Client: The target is holo-[acyl-carrier-protein] synthase from Bacillota.

Its sequence is: MVDQGTYLLIKGVGIDLIRISRVARACRRRPERFLRRIFSPEEIKILQKKANPFPSMAARFAAKEAVAKALGCGIGEVKWTELEILPGTKGKPMVFLRGRARSWAERYGIKGVEVSMAHDGPYAMAQAVAWGQQGEEKSYTDRRGQLSNYND

The starting minibinder is: MEARVRFYVGRTADGRPAFATVLETPRGVIPLLYIAAEGRPVNIQLADDPDRPLSPEEFRRELEAFVREHGKLPEFVEVPLEEVRNVRRILR

The predicted pose of the binder on its target:
């Protein structure tokens, strides 16, 4: 008997590190435009409650980058706002995939993404893990275009 | 000294995949840990608030709690960041 149902299938992993100052500079140029392009209304409300939003903003931006990498898609294929990250019942971050990001996940058998994020000093970072059902591993190699989303 | 991210892959004693991503800074180390489980990954978030990293003492307490719940720590091997996309192959 094959060992069954003990572990979920890991579909991908993403990691991102960013300087908080880079995110702060991008935001300060056009704050309203930057926030609406990157964050959902609910995410903006979370950031607006902070006296200094930039560390949390950078951590959440890194989290979206990590999620995109874990999915194996580029931001051009999905929008930033479609990778929504909100506090869960116990305060743990939860990832909600919307629009094209949801369609991408369904196409590639991704049932969900777990994310963790942190910041310290001038840096923010995040890690994301995409997972699916056992036995649905079909087309990971279909994302052979690489994560060319290293746009810097 | 500047910050550096290091990535680790391992398995628990009962074979579950595990990941650790570690931010090393002049002030200390901030780890993000995940363990595979039935249903969904177990996220061992060492800070409930992403805006508050743990002190070294808080981190040690979280590791001790993990050991009590799961037995021993995974045997981690460092993986270059450029190889993160190959982690499924590494875990096989």
């Amino acid at each position: 008997m094959v060992d069954q149902g003990t572990y979920l299938l890991i579909k991908g992993v993403g990691i991102d590190l960013i300087r908080i100052s880079r995110v702060a500079r991008a935001c300060r140029r056009r704050p309203e435009r930057f926030l609406r392009r990157i964050f959902s209304p609910e995410e903006i409300k979370i950031l607006q409650k902070k006296a200094n939003p930039f560390p949390s903003m950078a951590a959440r931006f890194a989290a979206k980058e990590a999620v995109a990498k874990a999915l194996g898609c580029g931001i051009g294929e999905v929008k930033w706002t479609e990778l929504e990250i909100l506090p869960g019942t116990k305060g743990k971050p939860m990832v909600f995939l919307r629009g094209r990001a949801r369609s991408w996940a369904e196409r590639y058998g991704i049932k969900g993404v777990e994310v963790s994020m942190a910041h310290d000093g001038p840096y923010a970072m995040a890690q994301a893990v995409a997972w699916g059902q056992q036995g649905e591993e079909k087309s990971y190699t279909d994302r052979r275009g690489q994560l060319s989303n290293y746009n810097d | 000294m500047e910050a550096r991210v290091r990535f680790y892959v391992g398995r628990t004693a009962d074979g579950r995949p595990a990941f650790a991503t570690v931010l090393e800074t002049p002030r200390g180390v901030i780890p993000l840990l995940y363990i595979a489980a039935e249903g969904r990954p177990v996220n061992i978030q060492l800070a409930d608030d992403p805006d508050r990293p743990l002190s070294p003492e808080e981190f040690r307490r979280e590791l001790e709690a993990f050991v009590r719940e799961h037995g021993k720590l995974p045997e981690f091997v460092e993986v270059p960041l450029e190889e993160v996309r190959n982690v499924r192959r590494i875990l096989r």

Consultant: Nothing here is measured in a lab: the structures are computed, and each effect is judged from a model's view of the interface.

Client: The first round gives the binder asparagine in place of Glu38 and glutamate in place of Asp51. What happens?

Consultant: Both sit in loops. Glu38 has no steady partner, while Asp51 forms a salt bridge with target Lys50 and hydrogen bonds with Ser56 and His119. The pair brings a predicted gain and is carried forward. The binder shifts, and the longer Glu51 reaches target Arg60 and Met117 as well, while Asn38 makes no lasting contact. This round alone cannot credit either mutation.

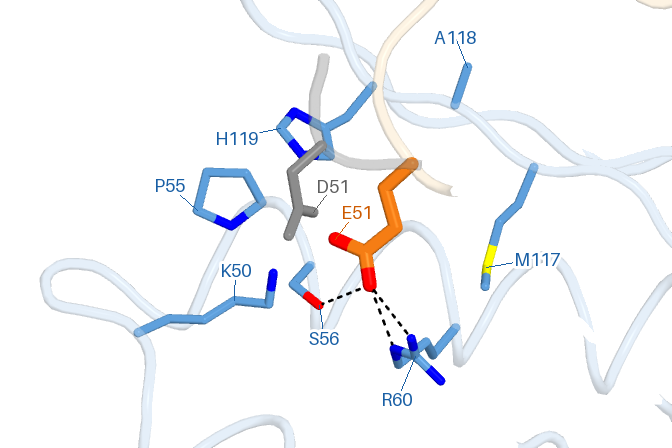
Glutamate (orange) in place of binder Asp51 (gray), with target residues including Lys50, Arg60 and His119 in blue. In every panel, a dashed line is a polar contact in that particular model; the description keeps to bonds found in a majority of the models.

Client: What about tyrosine in place of Asn43?

Consultant: On the binder's fourth strand, Asn43 hydrogen-bonds with target Lys92 and the backbone of Val115. Predicted binding is far weaker. The model finds no reliable placement, perhaps because a bulky ring cannot fit where the small amide meets the target's backbone.

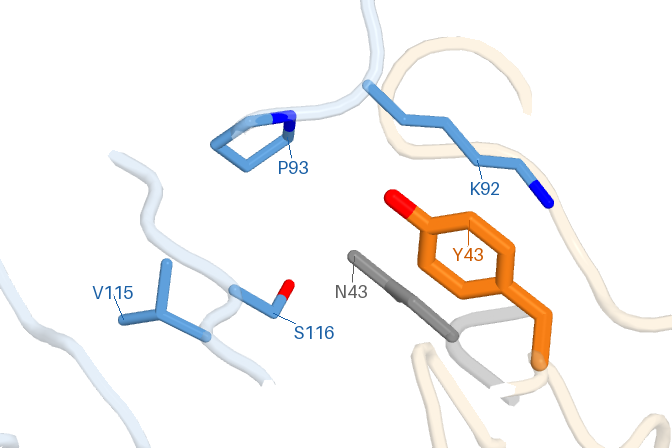
Tyrosine in place of Asn43, overlaid on the earlier pose beside target Lys92, Val115 and Ser116.

Client: And glutamine in place of Glu51?

Consultant: That glutamate pairs with the target's positive Lys50 and Arg60. The result is a large predicted loss, with no dependable complex. Glutamine is similar in size but neutral, which suggests that the charge matters.

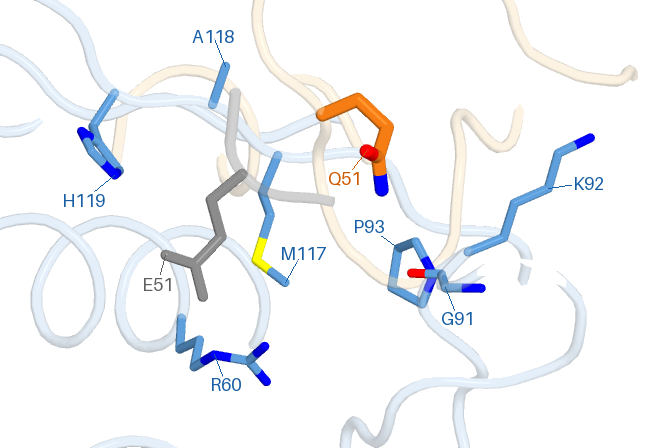
Glutamine in place of Glu51, overlaid on the earlier pose near target Arg60, Met117 and His119.

Client: Suppose we combine arginine in place of Tyr34 with aspartate in place of Glu51.

Consultant: Tyr34, on the binder's third strand, lies against target Glu114, Val115, Ser116, Gln127 and Val129, and binder Glu51 holds those salt bridges. The combination comes out behind in the prediction. Its placement is uncertain, and neither mutation can be singled out.

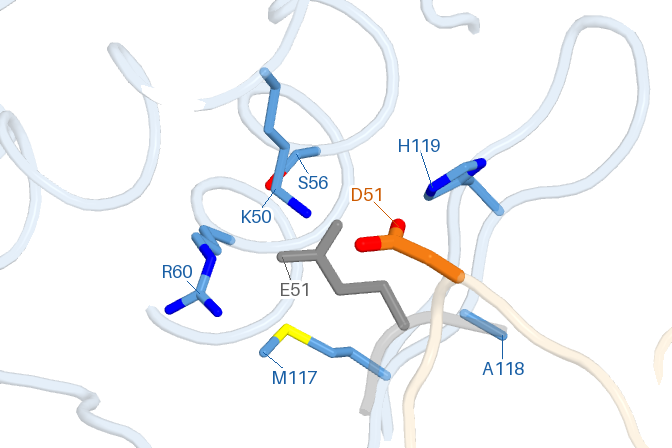
Aspartate in place of Glu51, overlaid on the earlier pose near target Lys50, Arg60 and His119.

Client: How does glutamine in place of Tyr34 fare?

Consultant: It replaces the ring lying across the target's strands around Ser116 and Gln127. This variant is predicted to bind much more tightly and becomes the best design so far. Gln34 hydrogen-bonds to target Gln127 and the Glu114 backbone. Binder Ile30 and Leu32 gain packing on target Met125 and Met117 respectively, though binder Glu51 loses a backbone bond. A slimmer polar side chain may let the sheets settle together.

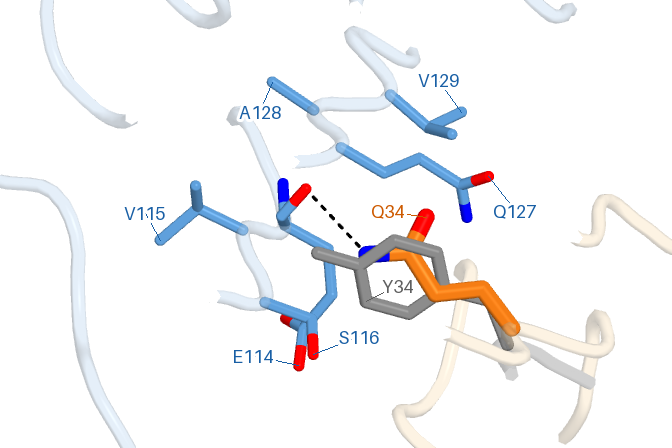
Glutamine in place of Tyr34, with target Glu114, Ser116, Gln127 and Val129.

Client: Next come tyrosine in place of Ile30 and leucine in place of Arg40.

Consultant: Ile30, on the binder's third strand, rests on target Asp120 and Met125. Arg40, on its fourth, pairs with target Glu114 and leans on Trp131. By the model, this variant is far less likely to bind. No clear arrangement emerges, and crowding by the ring, the missing charge or both could be responsible.

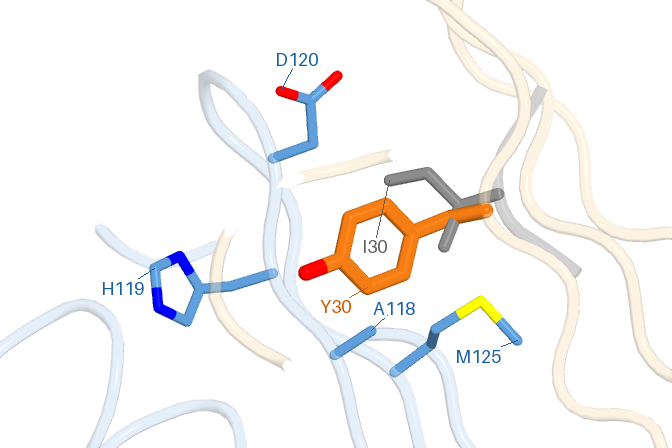
Tyrosine in place of Ile30, with target His119, Asp120 and Met125.

Client: What does glutamate in place of Asn38 do?

Consultant: It restores the starting residue at a binder loop position with no steady target contact. The predicted loss is large, and the binder has no settled position. That supports a contribution from Asn38 in the first round, although the contacts do not explain it.

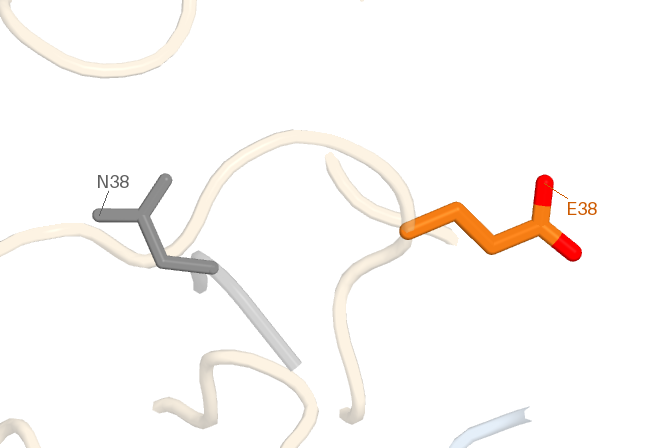
Glutamate in place of Asn38, overlaid on the earlier pose, with no target residue near enough to draw.

Client: And leucine in place of Glu51?

Consultant: In the best design so far, Glu51 only grazes target His119. Leucine falls far behind in the prediction, with no trustworthy pose. Like glutamine, it removes a negative charge, but so faint a contact leaves the reason unclear.

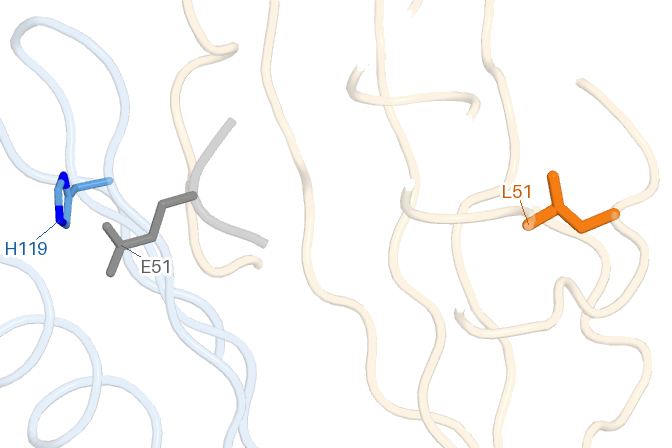
Leucine in place of Glu51, overlaid on the earlier pose near target His119.

Client: What about leucine in place of Ala20?

Consultant: Ala20, on the binder's second strand, just brushes target Gln127. Predicted binding is stronger, so Leu20 joins Gln34, Asn38 and Glu51 in the best design so far. Its contact with the target is equally faint. It might instead improve packing within the binder, though that is conjecture.

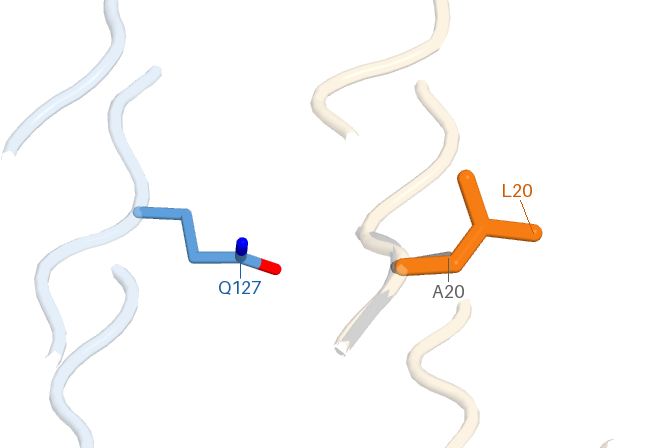
Leucine in place of Ala20, with target Gln127.

Client: Next door, what happens with leucine in place of Phe19?

Consultant: Phe19 covers the target's hydrophobic Ile10, Val13 and Val129, and its backbone bonds to target Gln127. The variant is predicted to bind much more weakly. The model cannot place it with confidence. Leucine is hydrophobic too, but probably lacks the breadth to span this patch.

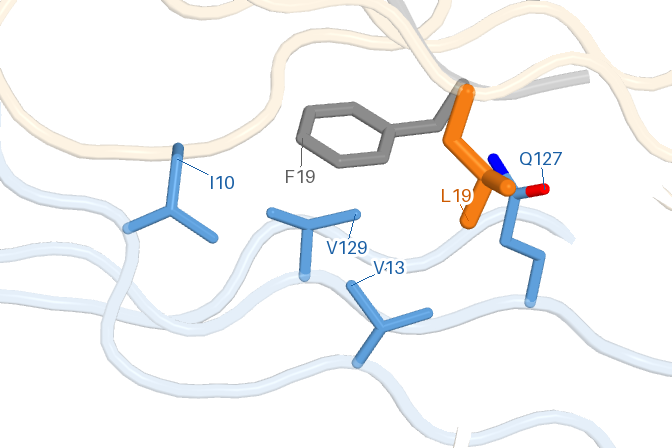
Leucine in place of Phe19, overlaid on the earlier pose among target Ile10, Val13 and Val129.

Client: How about glutamate in place of Arg40?

Consultant: The arginine's partners are target Glu114 and Trp131. Reversing its charge gives a large predicted loss. No convincing complex forms, plausibly because attraction to Glu114 turns into repulsion.

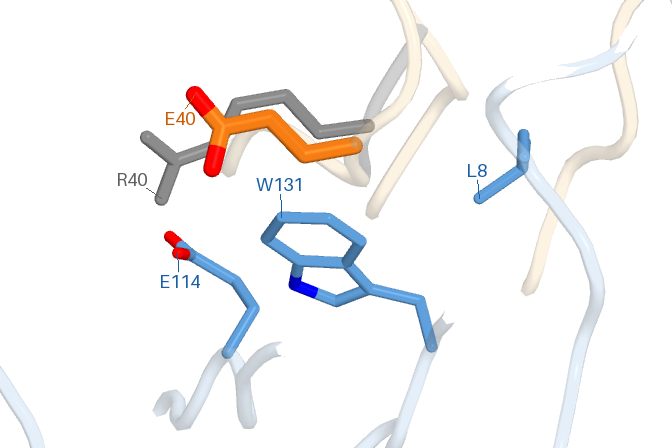
Glutamate in place of Arg40, with target Leu8, Glu114 and Trp131.

Client: What if valine in place of Leu32 comes with serine in place of Arg40?

Consultant: Leu32, on the binder's third strand, nestles among target Ser116, Met117, Met125, Ala126 and Gln127, while binder Arg40 supplies its salt bridge. The model rates this pair far less likely to bind. The pose is unresolved. Both side chains get shorter, so either could fall short of its partners.

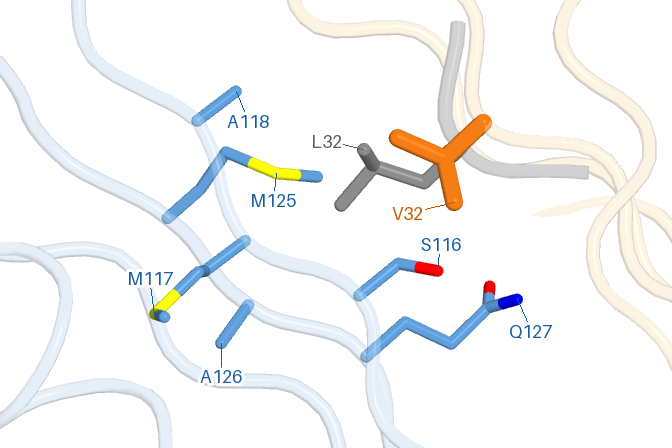
Valine in place of Leu32, with target Ser116, Met117, Met125 and Gln127.

Client: And valine in place of Leu32 alone?

Consultant: Here only the leucine spanning target Met117 and Met125 changes. Predicted binding is again far weaker. Val32 touches target Met125 and Gln127 but misses Ser116, Met117 and Ala126, and binder Phe19, Ile30 and Val84 also lose contacts. Leucine's reach seems necessary to engage both target strands.

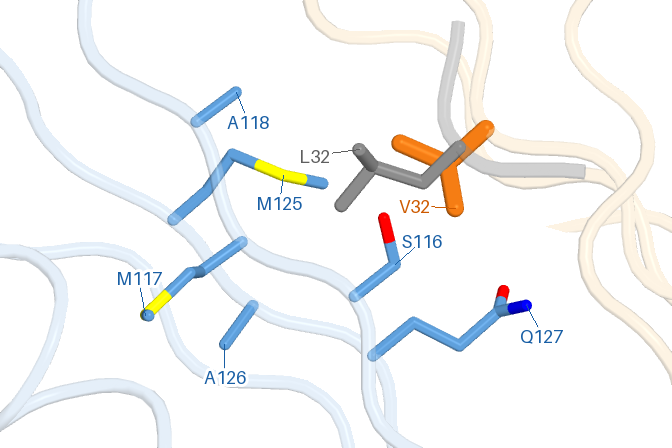
Valine in place of Leu32, with target Ser116, Met117, Met125 and Ala126.

Client: What comes of histidine in place of Asn43?

Consultant: Asn43 now bonds to target Glu114 and the Val115 backbone. The prediction is essentially unchanged, so asparagine stays. His43 keeps the backbone bond to target Glu114 and trades the other bonds for one to Ser116. This compact polar ring apparently compensates where the larger tyrosine cannot.

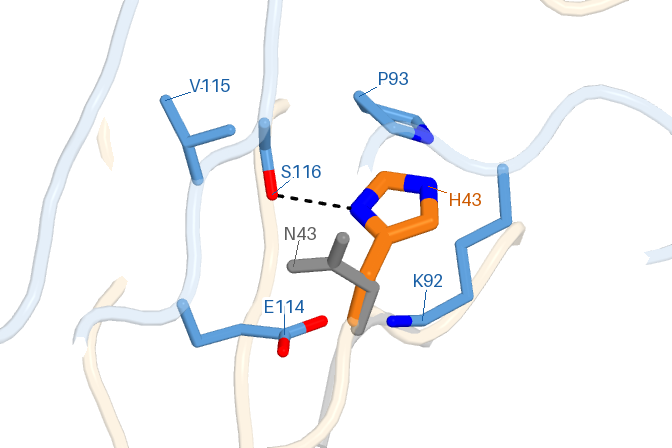
Histidine in place of Asn43, with target Glu114, Val115 and Ser116.

Client: And serine in place of Leu33?

Consultant: Leu33, on the binder's third strand, hardly meets target Gln127. Serine comes out far behind in the prediction, without a reliable placement. Target contacts do not account for this. Since side chains alternate sides along a strand, Leu33 may face inward and support the binder's fold.

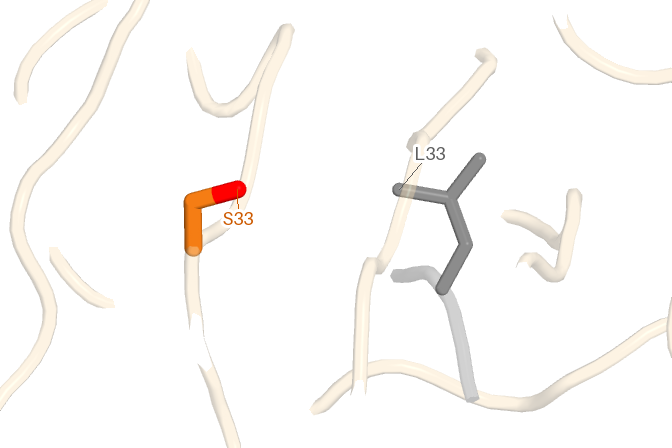
Serine in place of Leu33, overlaid on the earlier pose, with no target residue near enough to draw.

Client: How does histidine in place of Leu32 do?

Consultant: That leucine sits against the target strands bearing Met117 and Met125. There is a predicted loss. His32 reaches both methionines and hydrogen-bonds to target Ser116, but gives up Ala126 and Gln127. Its size may serve better than valine's, while a flat polar ring likely suits the site less well than leucine.

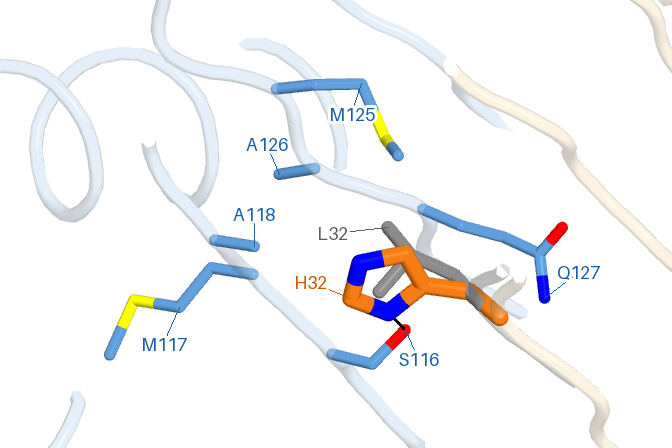
Histidine in place of Leu32, with target Ser116, Met117, Met125 and Gln127.

Client: What about aspartate in place of Glu51, by itself?

Consultant: At this stage Glu51 touches and hydrogen-bonds to target His119. Aspartate comes out ahead in the prediction and is kept. It bonds to the backbone of His119, while binder Arg27 and Leu32 gain bonds to target Asp120 and Gln127 respectively. The shorter acid may seat this loop better while preserving the charge. That casts suspicion on binder Arg34 in the fourth round, though the surrounding sequence differs.

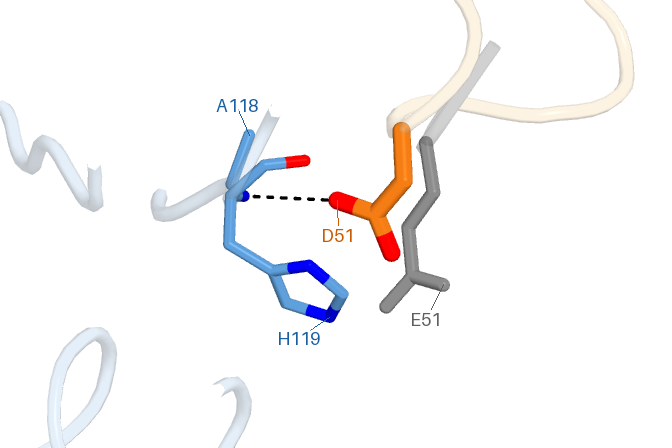
Aspartate in place of Glu51, with target Ala118 and His119.

Client: And serine in place of Arg40 on its own?

Consultant: Arg40 still pairs with target Glu114 and rests on Trp131. The variant is predicted to bind more weakly, so arginine stays. Ser40 retains the tryptophan contact but loses the salt bridge, and binder Gln34 and Asn43 each lose some contact with target Glu114. The charge pair probably steadies those neighbours.

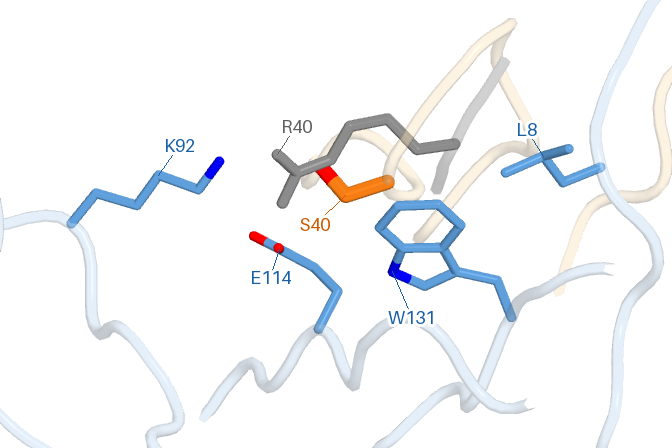
Serine in place of Arg40, with target Leu8, Lys92, Glu114 and Trp131.

Client: Which design ranks highest overall?

Consultant: The one with leucine in place of Ala20, glutamine in place of Tyr34 and asparagine in place of Glu38, with Asp51 as at the start. Its modelled interface is confident, and its predicted binding is far stronger than the starting design's.

Its sequence is: MEARVRFYVGRTADGRPAFLTVLETPRGVIPLLQIAANGRPVNIQLADDPDRPLSPEEFRRELEAFVREHGKLPEFVEVPLEEVRNVRRILR

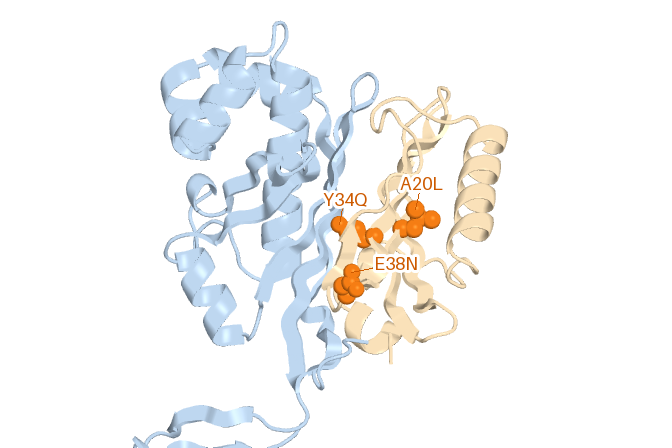
The whole final complex, with the target pale blue, the binder pale orange and the side chains that differ from the start as orange spheres.

Client: So what does this target want from a binder?

Consultant: The predictions favor strands lying across the target's sheet with well-fitted hydrophobic side chains. Binder position 19 does best with a broad aromatic ring over target Ile10, Val13 and Val129, and position 32 with leucine reaching target Met117 and Met125.

Around target Glu114, they favor a polar group on the binder: glutamine at 34, positively charged arginine at 40, and asparagine or histidine at 43. Near target His119, binder position 51 prefers an acid, with aspartate ahead in the final setting. Binder Leu20, Leu33 and Asn38 are favored too, despite little or no target contact.

In the binder, the predictions argue against shrinking Phe19 or Leu32, making Leu32 or Leu33 polar, putting tyrosine at 34 or 43, placing glutamate at 38, removing or reversing the charge at 40, and neutralizing position 51.